Nanobody mutations against a DUF2653 family protein

The target is a DUF2653 family protein from Neobacillus cucumis.

Target sequence: MEMLFNQFDVIDGICVGVATREQIHTEGIDVDLTFHPDFGIGASVRIPHRPLPERLGEQDIKDSIAIYLRDYHNFHPDHLIIDLTFLEPTKTFGASIKVG

Starting nanobody, numbered sequentially along the chain: QVQLQESGGGLVQAGGSLRLSCAASGRTFGIEDMGWFRKAPGKEREFVAAINLKDGTIYYADSVKGRFAFSRDNAKNTVYLQMNSLKPEDTAVYYCVAVVVYRDGGVILDFDDYWGQGTQVTVSS

A model of the two together, with the target as the first chain:
Amino acid sequence: MEMLFNQFDVIDGICVGVATREQIHTEGIDVDLTFHPDFGIGASVRIPHRPLPERLGEQDIKDSIAIYLRDYHNFHPDHLIIDLTFLEPTKTFGASIKVG
Amino acid sequence: QVQLQESGGGLVQAGGSLRLSCAASGRTFGIEDMGWFRKAPGKEREFVAAINLKDGTIYYADSVKGRFAFSRDNAKNTVYLQMNSLKPEDTAVYYCVAVVVYRDGGVILDFDDYWGQGTQVTVSS
């Protein structure tokens, strides 16, 4: 089975993953997706009461999506293969999730 | 490629006031946040005050709220920290920080924080 996340689904996943790590609600978490030529897909995350943005790398994002799928859709995270995507012509982000 | 120059530190008696300044120069377009952190001996670096330049929101650490006032001069790429009712616990090196966001169209390529060299504030009892 394969699921396709659009850009908003990826951001929702990051918000849930970060909120879980910090033991806070998702309200006030601000996420911007990033694409670096050398390091690939990442994110800039602002957490309430922390004025500086935190950098997330590709694996951090994948871990966040796994948490989101576990908690909201009852998937087992050990059975997920998550690939992040960036389409250069349209400059759009997404993810492909395969359930093993 | 952003340089930050702090000024206004020094020695002051408890209850006194100081005004810190931080001027940004170099490639200052792309600065989206500016603020102040401080480091005291034996303590971790601590947030003091900051502004989000996109929406103008100013944040203060609880320990300084009501005593310190953050302000900016947009025309000069300069931020200020007015420090009133100073306490010995405010003794620290104060660092200016700026967050620069690098964009290509609507896509963020990267972001970095740039730090000044710091200015010493010493509050005697």

All structures and binding effects described here come from computation, not experiment.

1. What is V107→W likely to do to binding? In the binder's CDR3, V107 rests against target F86 and K91. Result: Likely diminish it sharply. No reliable pose emerges, perhaps because tryptophan is too bulky for this spot. The starting design remains the current lead.

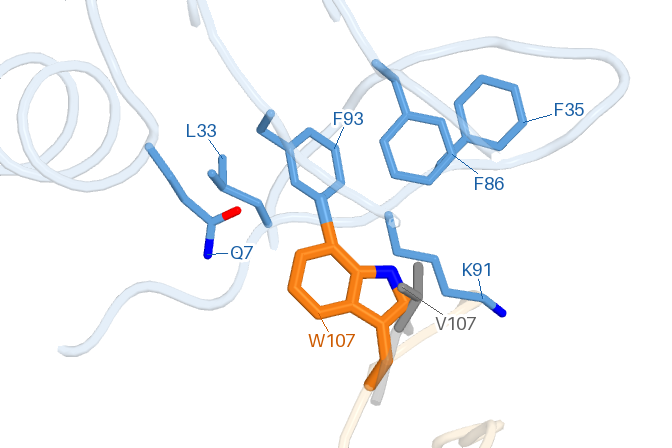
V107→W near target F35, F86 and K91, with the old side chain gray, the new one orange and target residues blue. In every panel, a dashed line is a polar contact in that particular model; the text follows the consensus of the predictions, so the two can differ.

2. If D104→Y were made, would binding suffer? This CDR3 aspartate only grazes target K91. Result: No, it is predicted to hold steady. Tyrosine finds no lasting contact, suggesting that the position contributes little. The mutation is not kept.

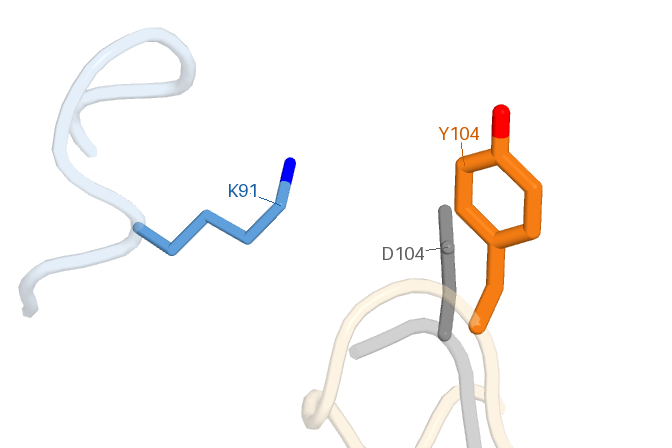
D104→Y with target K91.

3. Is E32→D + A50→V an improvement over the current lead? Binder E32 (CDR1) has no stable contact, and A50 (CDR2) brushes target P51. Result: Yes, a predicted improvement. V50 and framework F37 now both pack against target P51, while binder D32 just reaches target R46. Better nonpolar cover of the proline may help, though neither mutation is tested alone. Both carry forward.

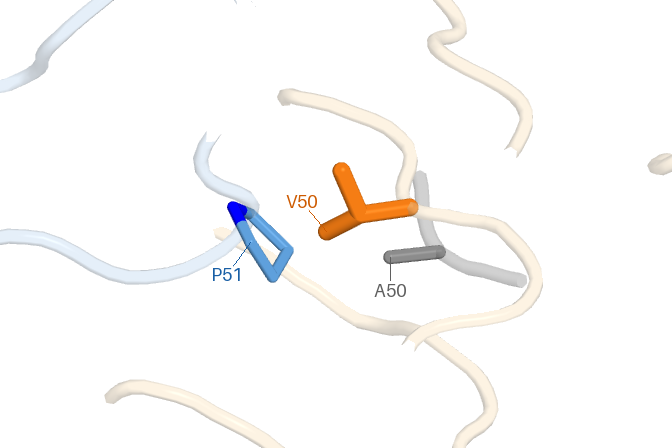
A50→V with target P51.

4. Is binding diminished by V50→L + F111→L? V50 sits on target P51, while F111 (CDR3) lies across target S44, P53 and R55 and hydrogen-bonds to R55 through its backbone. Result: Yes, greatly diminished in the prediction, with no dependable pose. Losing the broad aromatic ring may be responsible, but the two effects cannot be separated.

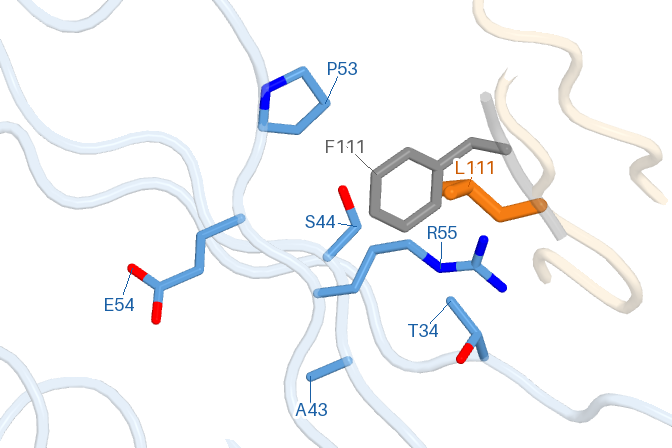
F111→L among target S44, P53, E54 and R55.

5. Will G105→E let the binder engage the target more strongly? This CDR3 glycine makes only glancing contact with target K91. Result: Yes, more strongly, as modelled. Glutamate lies along the lysine and forms a salt bridge with it, an opposite-charge pairing that probably explains the gain. This design becomes the current lead.

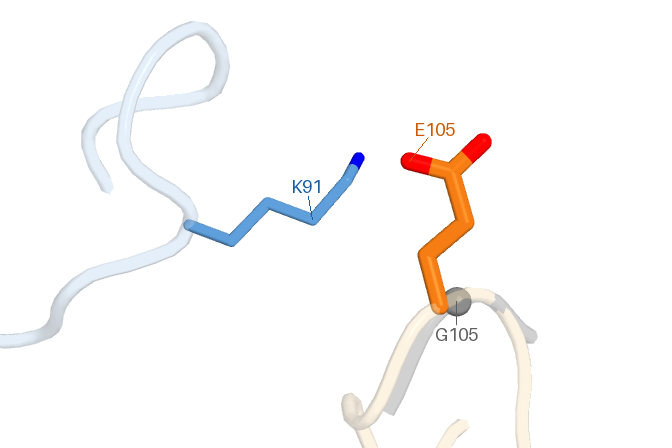
G105→E with target K91.

6. Is F111→I positive, negative or null for affinity? In the current lead, F111 covers target S44, P53, E54 and R55. Result: Most likely strongly negative. The model cannot settle on a pose. Isoleucine is hydrophobic too, but its branched shape probably cannot stand in for a flat ring.

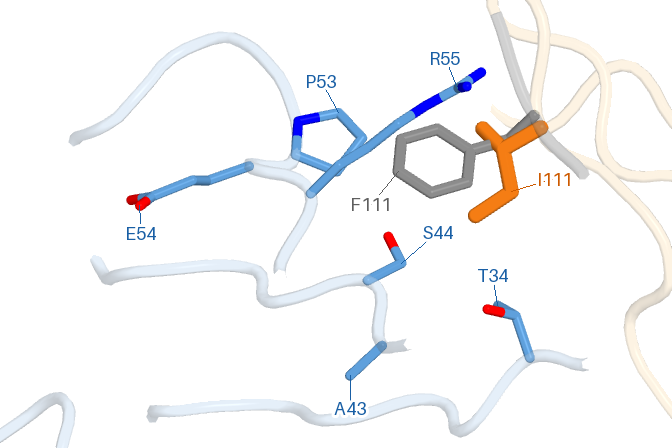
F111→I among target S44, P53, E54 and R55.

7. What is D32→Y likely to do to binding? Binder D32 now holds no persistent contact with the target. Result: Likely diminish it severely. No trustworthy pose is found, and the old residue's contacts do not explain why.

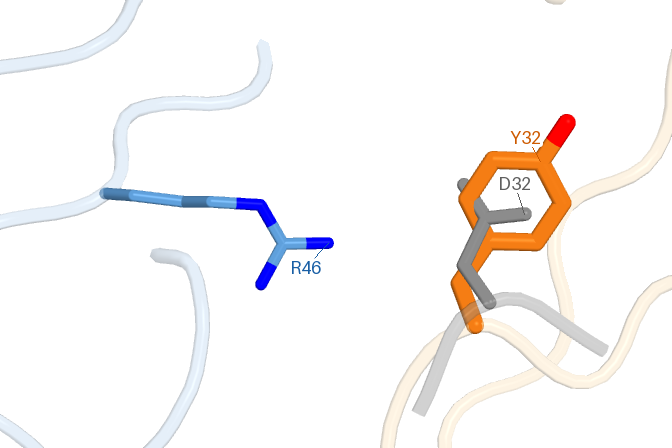
Binder D32→Y near target R46.

8. If D32→Y + I108→M were made, would binding suffer? Binder D32 has no regular partner. I108 (CDR3) packs against target D32 and T34 and makes a backbone-to-backbone hydrogen bond with target F35. Result: Yes, binding is predicted to suffer, though less than with D32→Y alone. M108 retains those contacts, Y32 skims target R46, and binder L109 replaces D110 in packing against target H36. The tyrosine may be the liability, but the contacts leave the milder loss unexplained.

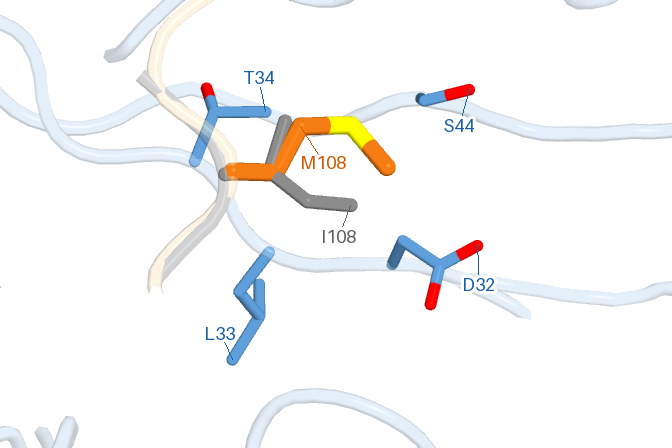
I108→M beside target D32, L33, T34 and S44.

9. Is V107→F + L109→N an improvement over the current lead? V107 meets target F86 and K91, and its CDR3 neighbor L109 lightly touches target F35 and H36. Result: No, it is a large predicted step backward. F107 keeps valine's partners and adds target F35, whose backbone also hydrogen-bonds to N109. The added contacts do not account for the loss. Crowding at 107 would fit the tryptophan result, but either mutation could be at fault.

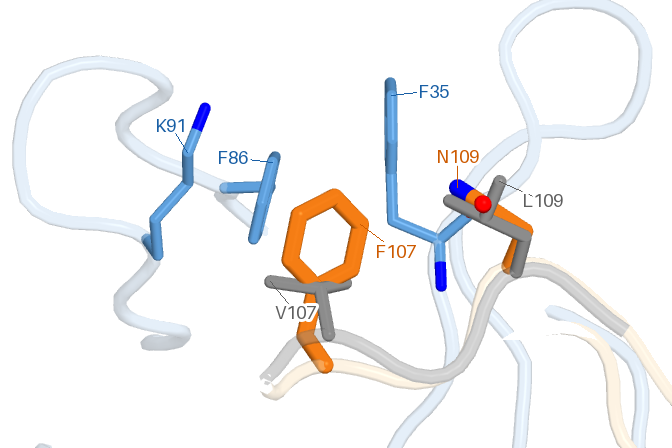
V107→F + L109→N with target F35, F86 and K91.

10. Is binding diminished by N52→R? Binder N52 (CDR2) makes no consistent contact. Result: No, predicted binding is about the same. R52 and binder K54 form salt bridges with target D30, and binder Y59 packs against target P48 and P51. However, R52 also presses against the positively charged target R46, and binder F37 loses target P51. Gains and costs may cancel, and the mutation is not kept.

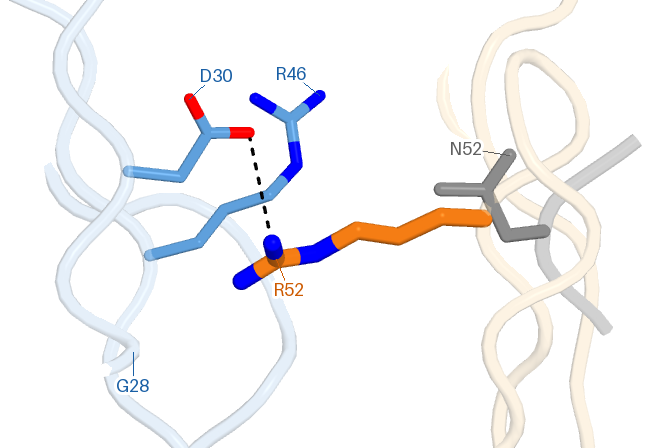
N52→R near target G28, D30 and R46.

11. Will F111→E let the binder engage the target more strongly? The phenylalanine spans target S44, P53, E54 and R55. Result: No, far less strongly in the model, which yields no credible pose. Glutamate could in principle pair with target R55, but it removes the ring and puts negative charge near target E54.

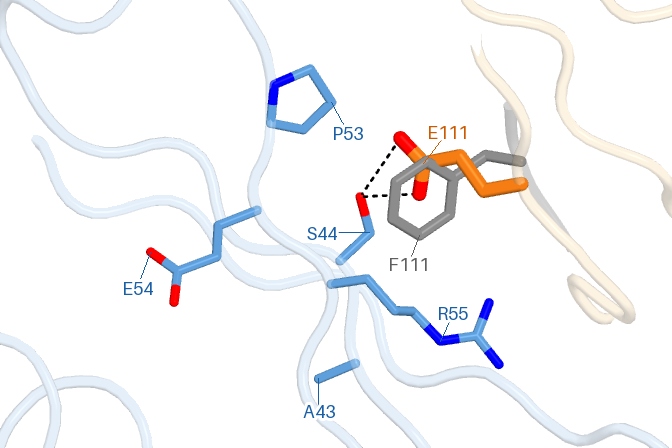
F111→E among target S44, P53, E54 and R55.

12. Is I108→L positive, negative or null for affinity? I108 rests on target D32 and T34, with its backbone bonded to target F35. Result: Most likely strongly negative. Leucine keeps T34 and the hydrogen bond but loses target D32, and framework W115 loses target L52. Isoleucine branches closer to the backbone and favors an extended chain, which may suit pairing with this target strand.

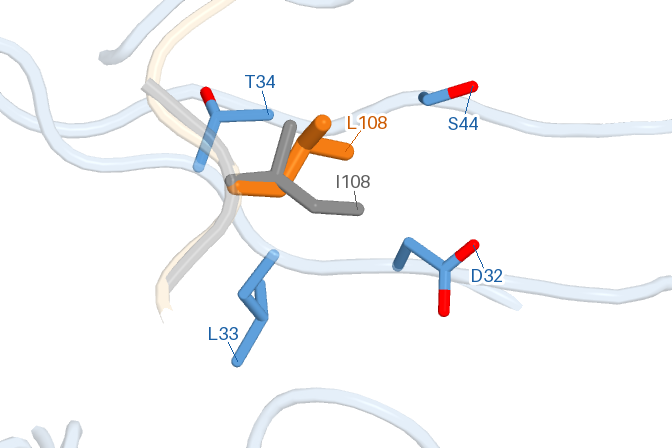
I108→L beside target D32, L33, T34 and S44.

13. What is F111→A likely to do to binding? The ring of F111 lies over target S44 and P53 through R55. Result: Likely diminish it drastically, with no convincing pose. Alanine can still offer a backbone hydrogen bond, so the side chain's packing appears to be what matters.

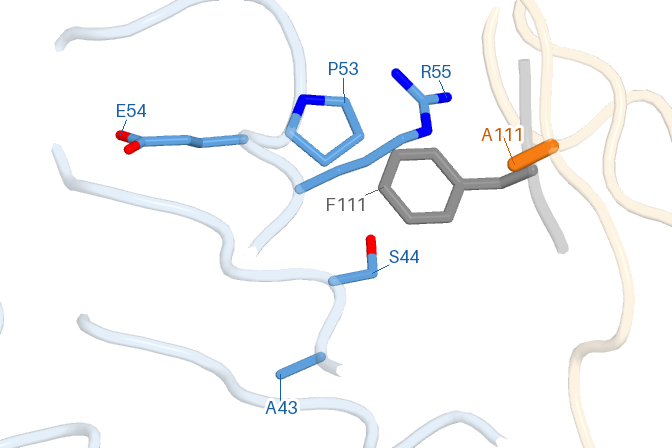
F111→A among target S44, P53, E54 and R55.

14. If I108→E + L109→N were made, would binding suffer? I108 contacts target D32, T34 and F35, while L109 grazes target F35 and H36. Result: Yes, it is expected to suffer badly. No pose is well supported. Glutamate may be repelled by target D32, though the effect of N109 cannot be separated out.

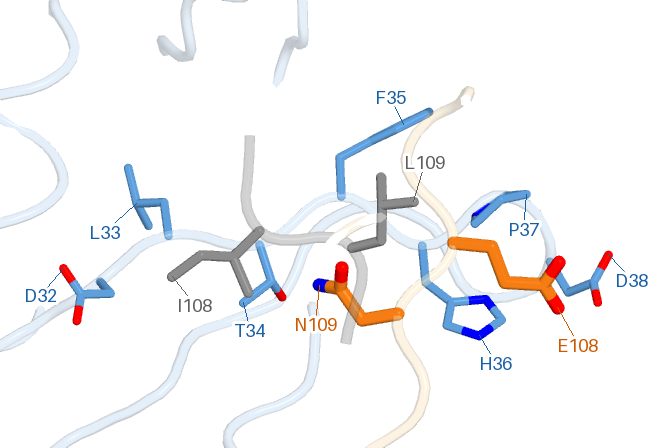
I108→E + L109→N laid onto the earlier design's pose, along target D32 through D38.

15. Is V50→W an improvement over the current lead? Binder V50 packs against target P51. Result: Yes, the prediction improves. Tryptophan covers both target P51 and L52, and binder D113 also comes against L52. The wide ring probably buries more of this nonpolar loop. This design becomes the current lead.

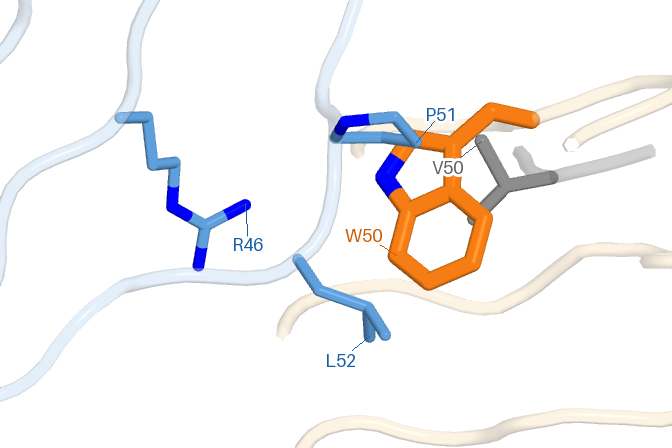
V50→W with target R46, P51 and L52.

16. Is binding diminished by W50→L + V97→W? W50 covers target P51 and L52, and V97 (CDR3) now only brushes L52. Result: Yes, predicted binding falls steeply, and the pose becomes uncertain. Lost cover at 50, crowding at 97, or both could be the cause.

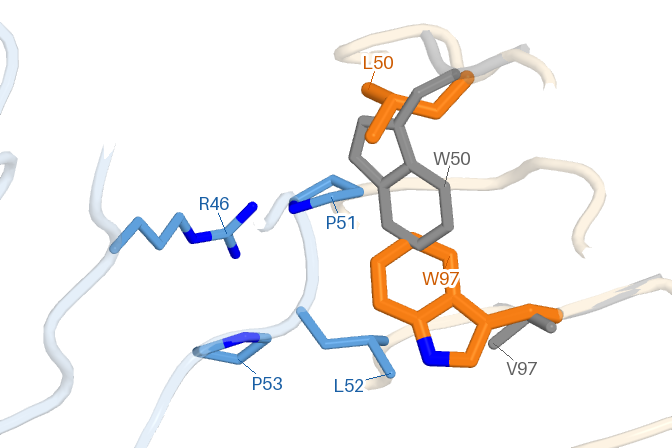
W50→L + V97→W laid onto the earlier design's pose, near target R46, P51, L52 and P53.

17. Will L109→D let the binder engage the target more strongly? L109 sits at the fringe of target F35, H36 and P37. Result: No, less strongly, according to the model. Aspartate packs against target H36, and binder V107 gains target F93, so the contacts offer no clear explanation. Placing a charge near the nonpolar F35 and P37 may carry a cost.

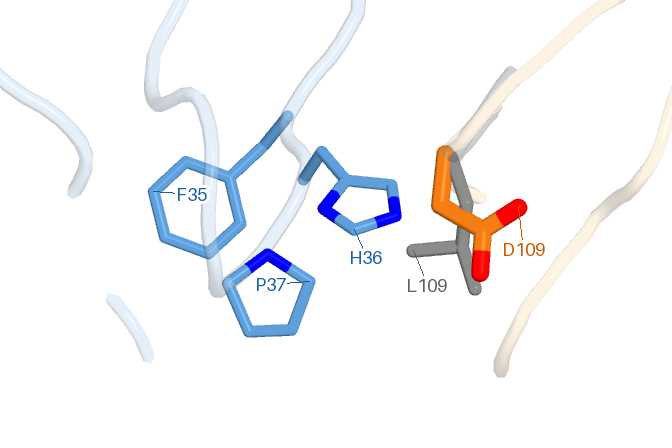
L109→D with target F35, H36 and P37.

The best design overall is design 15, which differs from the start by E32→D + A50→W + G105→E. It is predicted to bind far better than the starting nanobody, and its interface is modelled with confidence.

Final sequence: QVQLQESGGGLVQAGGSLRLSCAASGRTFGIDDMGWFRKAPGKEREFVAWINLKDGTIYYADSVKGRFAFSRDNAKNTVYLQMNSLKPEDTAVYYCVAVVVYRDEGVILDFDDYWGQGTQVTVSS

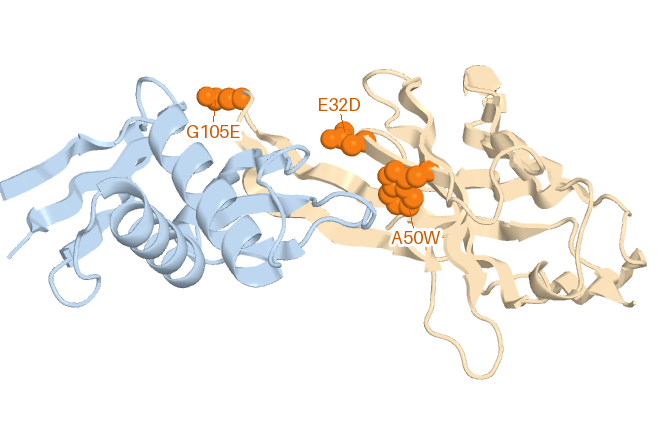
The whole final complex, with the target pale blue, the binder pale orange and side chains that differ from the start as orange spheres.

The predictions favor a binder that keeps its CDR3 anchors: phenylalanine at 111 over target S44, P53 and R55, isoleucine at 108 along the target strand from D32 to F35, and a compact valine at 107 against target F86 and K91. Target P51, L52 and P53 suit nonpolar cover, supplied by tryptophan at 50 together with binder F37, F47, V99 and W115. Acidic side chains suit the target's basic ones, with binder D33 pairing with R46, E105 with K91 and D110 with R55.

The predictions argue against smaller or charged replacements at binder position 111, leucine at 108, tryptophan at 107, tyrosine at 32 and aspartate at 109. Extra contacts alone are no guarantee, as arginine at 52 gains a salt bridge but sits beside a like charge and brings no predicted benefit.